# Nanobody mutations against a Bacteroidota nucleotidyl transferase domain

The target is a polymerase nucleotidyl transferase domain-containing protein from Bacteroidota.

Target sequence: MQKQENITNKIKEKVKNIDTMATVILYGSRARGDFKINSDWDILILTPEPVNFKTEEKFSYPLYELEWETGNIISVLVKSKQEWESPKYKVTPLYQNIKKEGIKL

Starting nanobody, numbered sequentially like the target: QVQLVESGGGLVQAGGSLRLSCAASGLTVDDYNLGWFRQAPGKEREFVAAIDFLGGTDYADSVKGRFTISRDNSKNTQYLQMNSLKPEDTAVYYCAASNNYNGLDPSYYKYWGQGTQVTVSS

This is the structural model for those sequences.
Amino acid sequence: MQKQENITNKIKEKVKNIDTMATVILYGSRARGDFKINSDWDILILTPEPVNFKTEEKFSYPLYELEWETGNIISVLVKSKQEWESPKYKVTPLYQNIKKEGIKL
Amino acid sequence: QVQLVESGGGLVQAGGSLRLSCAASGLTVDDYNLGWFRQAPGKEREFVAAIDFLGGTDYADSVKGRFTISRDNSKNTQYLQMNSLKPEDTAVYYCAASNNYNGLDPSYYKYWGQGTQVTVSS
Repeated sequence: MQKQENITNKIKEKVKNIDTMATVILYGSRARGDFKINSDWDILILTPEPVNFKTEEKFSYPLYELEWETGNIISVLVKSKQEWESPKYKVTPLYQNIKKEGIKL
Repeated sequence: QVQLVESGGGLVQAGGSLRLSCAASGLTVDDYNLGWFRQAPGKEREFVAAIDFLGGTDYADSVKGRFTISRDNSKNTQYLQMNSLKPEDTAVYYCAASNNYNGLDPSYYKYWGQGTQVTVSS
């Protein structure tokens, strides 16, 4: 319990240092509570700006450093807020699963 | 420490309107999923409305088109505008907050207000 809060706080800090307007959502087994000890930390980052390769790298690289520092696996997905909330995304299983189980950090 | 304080409840005639307020301290309302639930005597607490941290809203079928949830970040307050009230809307109304994206299930809400009574007379 204490250790899960520590890694999620570190993830939030890394993302907020890059963009204070970004939204960070934990999903997957760590959010559901049915994780195994070596399960990924599945992270969705929603940005106010359009997403390209540079945007993805900007958020993912500091989190890769955190993986090395802590021994955790952090799987990062970066989307723009506008596209995430579009009708195109809302019908996808990914959106529906994250809406059902996600936890804002 | 987080506190949610409801206000705006009272007695109103059927067809009337009320605006409930939920002032927050210890959290920022735009960082949370915010909800309203209600409980009539002898019944389970039921979902009324929610607004998530991205601004998306959900409503119970029984209140769609009559109730509107909103928030005012500058006042750190959420609101429930209740129009076209019916005797069936009589209940204690609770505001709640959670970091869970799913806003429909009361078990996901960590913080709760004390409740405000709404009574709709025929």

All structures and binding effects described here are computed, not measured.

## Round 1: L54F/D58N/N100T/Y101W

L54F/D58N/N100T/Y101W scores far below the starting design, which remains the template. No reliable binding mode emerges, so only the old contacts offer clues. Binder Y101, in CDR3, lies against target I25, I98, K99 and G102 and hydrogen bonds to target W84. Binder L54, in CDR2, rests on target T23, L46, K81 and E85. Larger rings may fit these sites poorly, although the mutations at the lightly engaged positions 58 and 100 could also contribute.

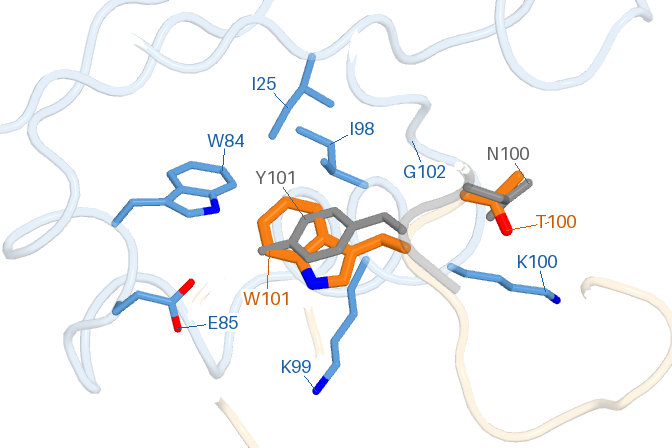
Y101W and N100T near target I25, W84, I98 and K99, with old side chains in gray, new ones in orange and target residues in blue. These views use one predicted model apiece and draw its polar contacts as dashes; the text follows the consensus of the predictions, so the two can differ.

## Round 2: D52Q/Y101D/N102Q

Predicted affinity falls steeply with D52Q/Y101D/N102Q, and the complex cannot be modelled with confidence. In the template, binder D52 forms a salt bridge with target K99, though it also sits near the like-charged target E85. Binder N102 hydrogen bonds to the backbone of target K99 and K100. Glutamine at 52 gives up the charge pair, while aspartate at 101 offers a short, charged group to a largely nonpolar site.

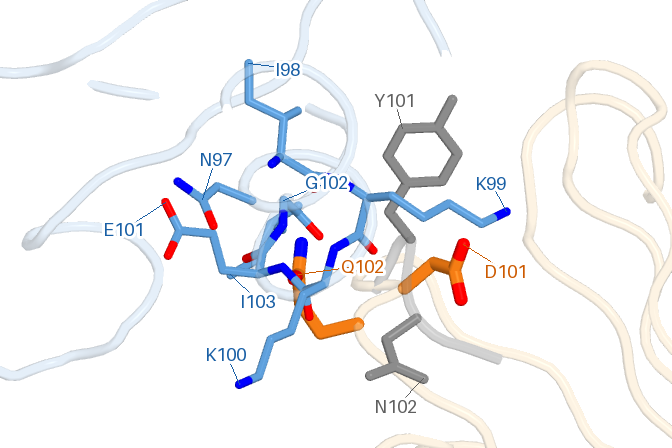
Y101D and N102Q, overlaid on the template's pose, near target I98, K99, K100 and G102.

## Round 3: N99L/N100Y

N99L/N100Y scores above the template and replaces it. Binder L99 keeps the asparagine's backbone hydrogen bond with target K104 but loses its contact with target I103. That isoleucine is now covered by binder Y100, where N100 only grazed the target. A ring against an exposed hydrophobic side chain is a plausible gain, but neither mutation is tested alone.

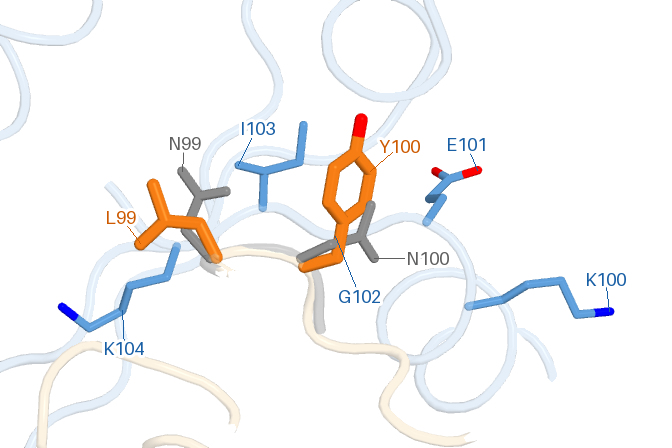
N99L and N100Y beside the target stretch from K100 to K104.

## Round 4: F53Y/Y100D

F53Y/Y100D is predicted to be very harmful, and the nanobody docks differently. In the template, binder F53 lies across target T23, I25 and K104. Y53 instead meets target N6, T8 and W41, while binder D100 leaves target I103 and forms a salt bridge with target K10. Adding polarity to both hydrophobic contacts may make the original site less attractive. The pair is dropped.

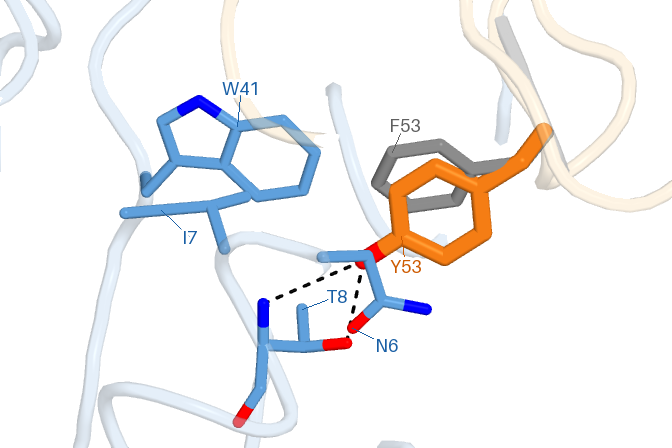
F53Y near target N6, I7, T8 and W41, with the template overlaid on the variant's pose.

## Round 5: D30S/D58E/P106V

With D30S/D58E/P106V, predicted affinity rises, and all three mutations enter the template. Binder positions 30 and 106 stay clear of the target, and E58 only brushes target K99, as D58 did. Binder Y101 gains a hydrogen bond between its backbone and target K99. The loops may settle differently, but the mutated residues' own contacts do not explain the gain.

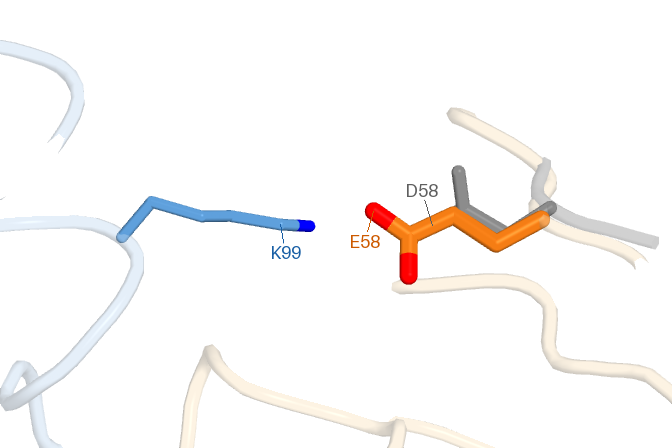
D58E beside target K99.

## Round 6: F53W/L54V

F53W/L54V scores well below the template, by a large margin. Binder W53 keeps the phenylalanine's partners, target T23, I25 and K104. The shorter V54 still reaches target K81 and E85 but loses T23 and L46, and binder Y101 loses its backbone bond to target K99. Leucine's reach toward the target's strands probably matters, though the bulk of tryptophan may share the blame.

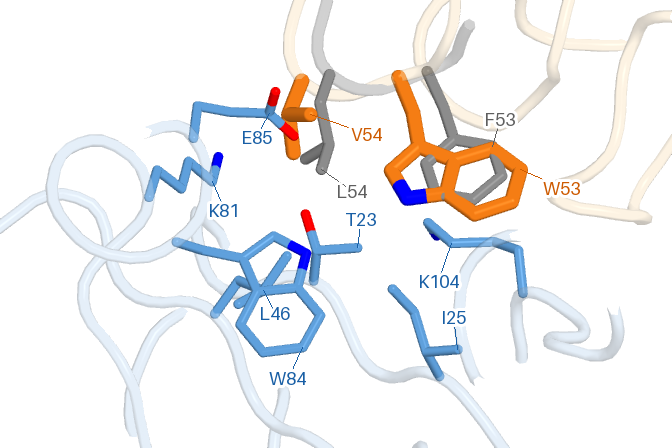
L54V and F53W among target T23, I25, L46, K81, E85 and K104.

## Round 7: E58D/D105R

Predicted affinity falls with E58D/D105R, so the template stands. Yet the contacts look favorable: binder D58 forms a salt bridge with target K99, and binder D52 no longer sits close to target E85. Binder position 105 has no lasting contact in either form. Making it positive near a lysine-rich surface could be costly, but the contacts do not show this.

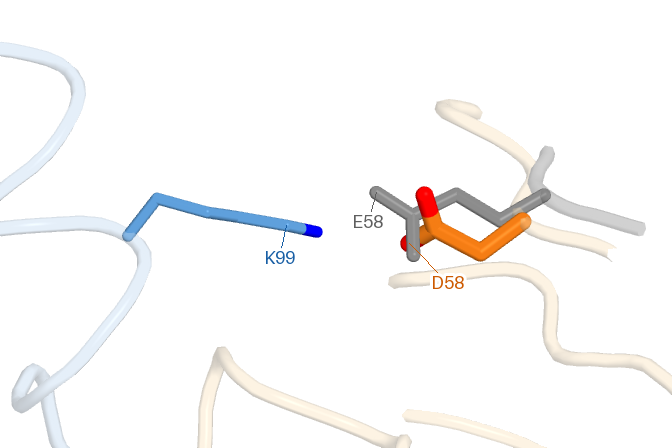
E58D beside target K99.

## Round 8: L54P/L99I/Y101D

L54P/L99I/Y101D is predicted to be strongly harmful and leaves the docking uncertain. Aspartate again removes the binder ring that covers target I25 and I98. Proline shortens and stiffens binder position 54, and isoleucine adds a branch next to the backbone that bonds with target K104. Any of these could disturb the fit.

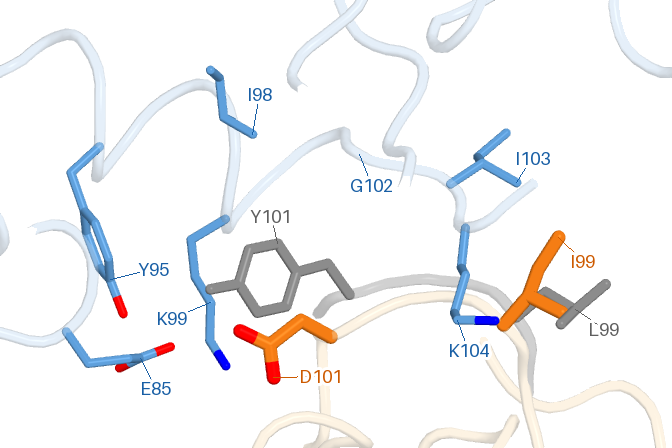
Y101D and L99I, overlaid on the template's pose, near target I98, K99, G102 and K104.

## Round 9: F53S/Y101L

A large drop in predicted affinity follows F53S/Y101L, with no dependable pose. The pair removes both binder rings that rest on target I25. Serine offers little nonpolar surface, and leucine, although hydrophobic, cannot reproduce the tyrosine's hydrogen bond to target W84.

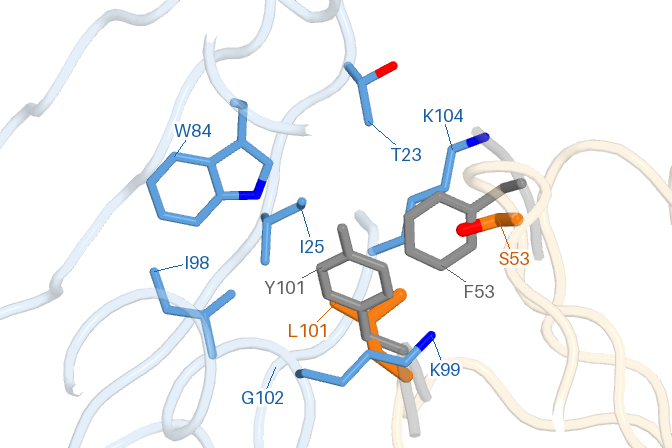
Y101L and F53S near target T23, I25, W84, I98 and K104.

## Round 10: D31Y/L54H

D31Y/L54H scores far below the template, and its placement on the target is unresolved. Binder D31, in CDR1, forms a salt bridge with target K104 that tyrosine cannot make. Histidine brings a polar ring to the spot where binder L54 meets target L46. Either loss could matter, even with CDR3 unchanged.

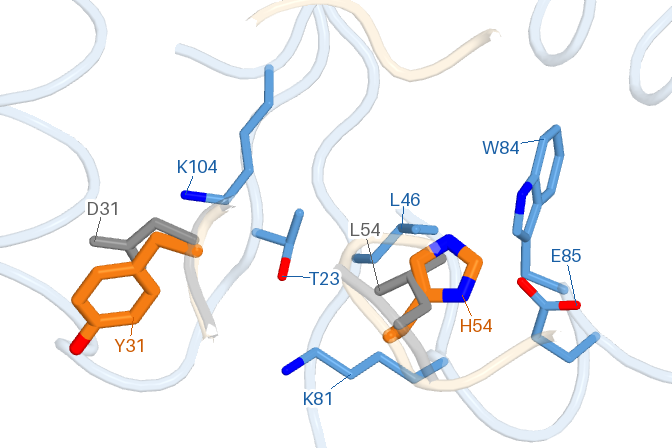
L54H and D31Y, overlaid on the template's pose, near target T23, L46, E85 and K104.

## Round 11: L54R/L99R/Y101N

Under L54R/L99R/Y101N, predicted affinity falls sharply and no trustworthy complex forms. The template's residues at binder positions 54 and 99 lie next to target K81 and K104 respectively, so arginines there risk repulsion. Asparagine at binder 101 can hydrogen bond but lacks the tyrosine's reach and flat surface.

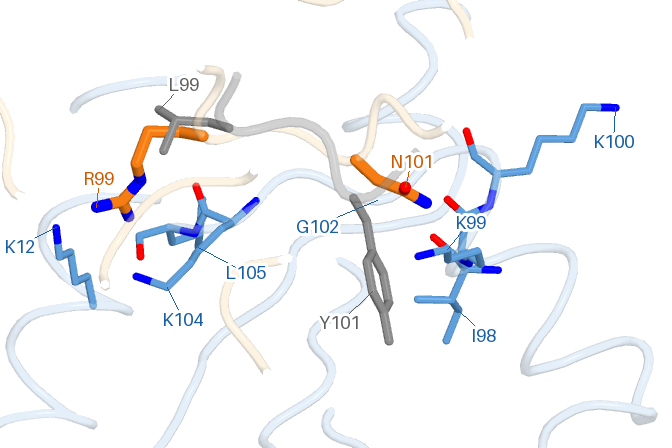
Y101N and L99R, overlaid on the template's pose, near target I98, K99, G102 and K104.

## Round 12: L54Y/L99Q/N102K

L54Y/L99Q/N102K is predicted to be very harmful, again without a settled binding mode. Binder Y101 is retained, so it cannot hold the pose against these changes. Tyrosine may be too bulky beside target L46, and lysine at binder 102 would face target K99 and K100. Glutamine could in principle keep the backbone bond at binder 99.

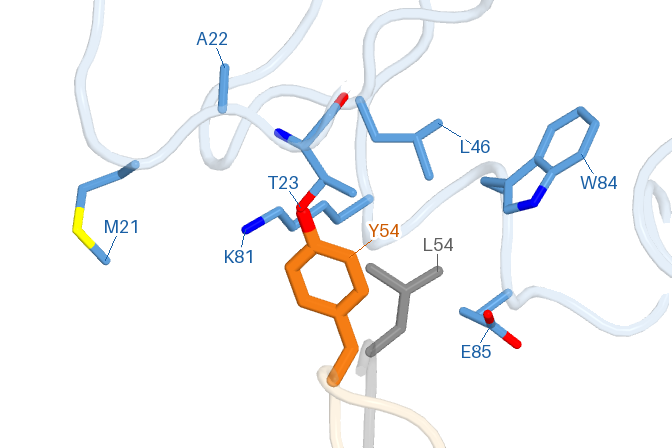
L54Y, overlaid on the template's pose, near target T23, L46, K81 and E85.

## Round 13: F53W/N102Y

F53W/N102Y lands far below the template, with its docking in doubt. Binder W53 keeps its site in round 6, which casts some suspicion on Y102. A large ring there might disturb the backbone pairing with target K99. However, both W53 variants fare badly, so tryptophan is not cleared.

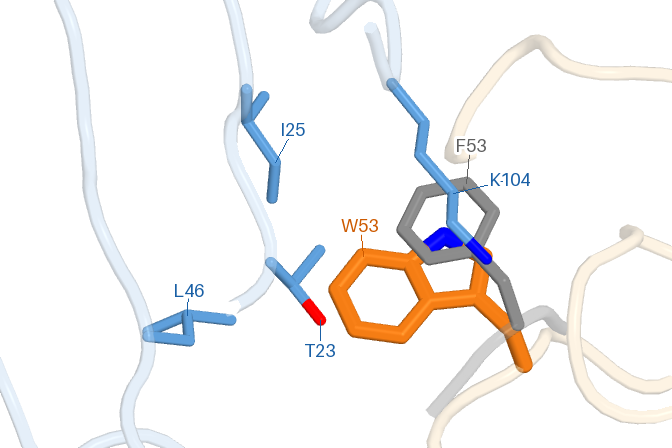
F53W near target T23, I25, L46 and K104.

## Round 14: N102E/G103A

N102E/G103A is predicted to be helpful and becomes the template. Binder E102 keeps the backbone hydrogen bond with target K99 and now leans against that lysine instead of target K100. An acid suits this positive patch, although no salt bridge appears. Binder A103 stays off the target and may stiffen the loop. Elsewhere, binder D52 is no longer close to target E85, and binder Y101 loses its backbone bond to target K99, which is evidently dispensable.

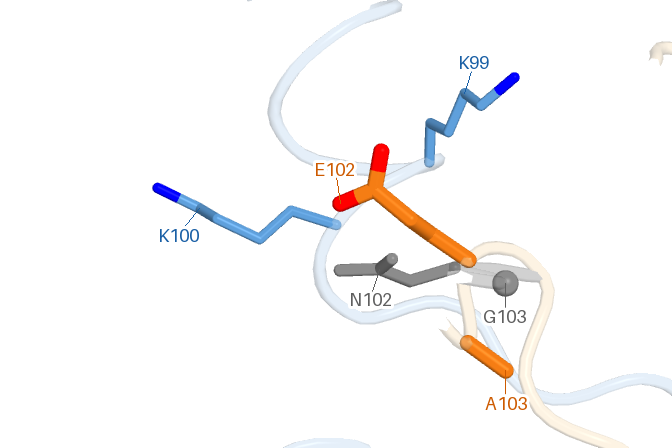
N102E and G103A near target K99 and K100.

## Round 15: S98T/Y100R

Predicted affinity falls a long way with S98T/Y100R. Binder R100 still lies against target I103, as the tyrosine did, and position 98 makes no persistent contact either way. The visible losses are nearby: binder L99 stops leaning on target K104, and binder E102 on target K99. CDR3 may sit less snugly, but the cause cannot be assigned to one mutation.

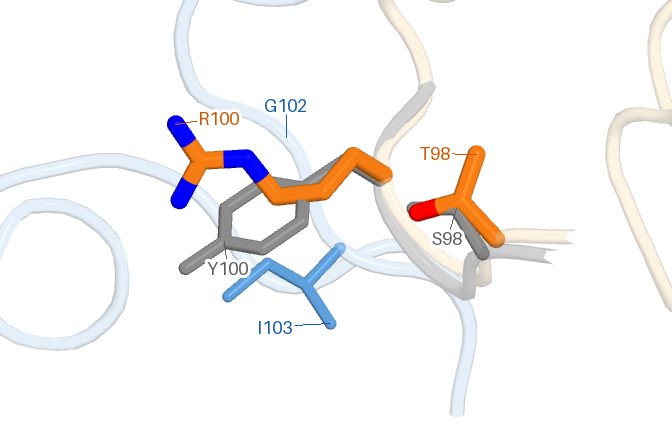
Y100R and S98T near target G102 and I103.

## Round 16: Y100R/D105R

Y100R/D105R also scores far below the template. This time binder R100 leaves target I103 and only skims target K100 and G102, while binder R105 stays out of contact. The pair gives up a hydrophobic contact and makes CDR3 considerably more positive, probably a poor match for the target's lysines.

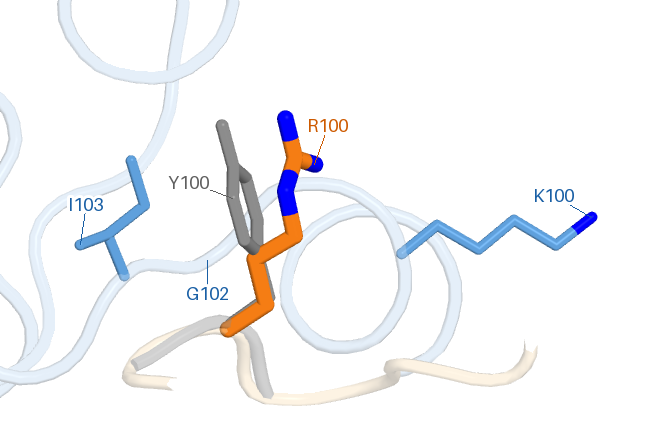
Y100R near target K100, G102 and I103.

## Round 17: N33T/Y100R/Y108D/K110D

N33T/Y100R/Y108D/K110D scores above the template and is carried forward. Binder R100 trades the tyrosine's contact with target I103 for a hydrogen bond to the backbone of target K100. The other mutated positions do not engage the target, but the new aspartates more than offset the arginine's charge. Set beside rounds 15 and 16, this suggests that arginine's effect depends on its surroundings, perhaps through net charge or loop shape.

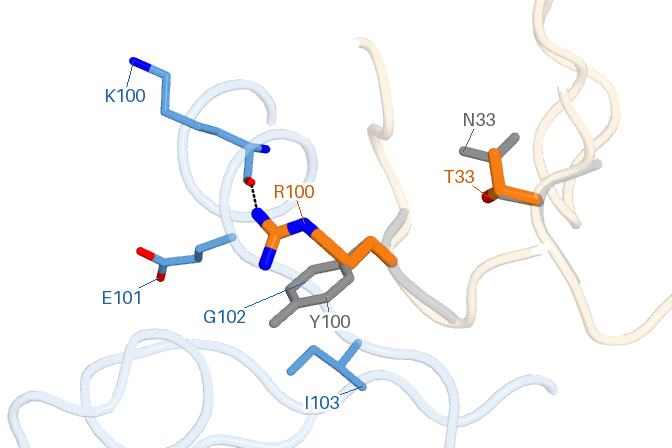
Y100R and N33T, with target K100, E101, G102 and I103.

## Round 18: L99Q/Y101K

L99Q/Y101K is predicted to be strongly harmful, and the template is kept. Binder Q99 retains its backbone pairing with target K104 and swaps leucine's packing for another hydrogen bond to that backbone. Binder K101 keeps the backbone bond with target G102 and still touches target K99, but loses I25, I98 and the bond to W84. Binder E102 also stops leaning on target K99, while binder L54 gains contact with target K81. Backbone pairing apparently cannot make up for the lost side-chain fit.

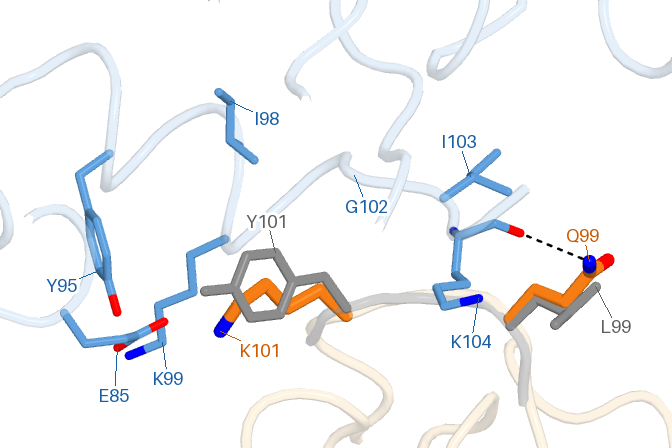
Y101K and L99Q near target E85, I98, K99, G102 and K104.

## What this target wants from a binder

The best design is the template from round 17, which scores far above the start and has a confidently modelled interface.

Final sequence: QVQLVESGGGLVQAGGSLRLSCAASGLTVSDYTLGWFRQAPGKEREFVAAIDFLGGTEYADSVKGRFTISRDNSKNTQYLQMNSLKPEDTAVYYCAASLRYEALDVSDYDYWGQGTQVTVSS

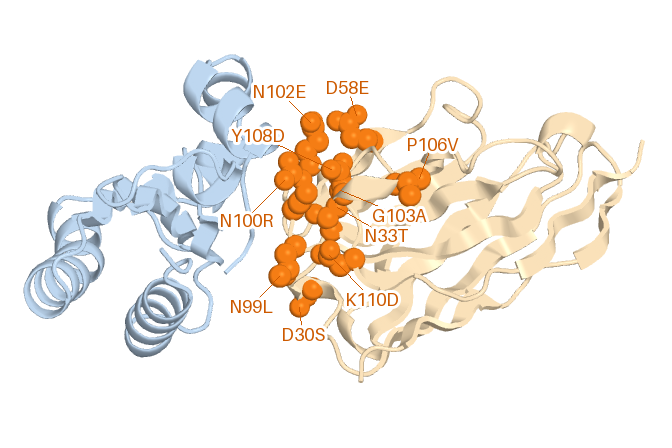
The final complex, with the target in pale blue, the binder in pale orange and side chains that differ from the start as orange spheres.

The predictions favor keeping a hydrophobic center. Binder Y101 covers target I25 and I98 and hydrogen bonds to target W84, binder F53 spans target T23, I25 and K104, and binder L54 reaches target L46. Every variant that alters one of these binder residues scores far lower, whether the replacement is larger, smaller or more polar. Each carries other mutations too, so the evidence is cumulative.

CDR3 is best kept paired with the target's backbone, through binder positions 99, 101 and 102 to target K104, G102 and K99 respectively. Leucine suits binder 99, where it leans on target K104. Binder 100 accepts tyrosine against target I103, or arginine bonded to the backbone of target K100, though arginine is favored only in the more acidic design.

Around the center, the predictions favor acids facing the target's lysines. In the final model, binder D31 pairs with target K104, binder E58 pairs with target K99, and binder E102 lies along target K99 and K100. They disfavor making the binder more positive overall, and new salt bridges or hydrogen bonds alone are no assurance of higher predicted affinity.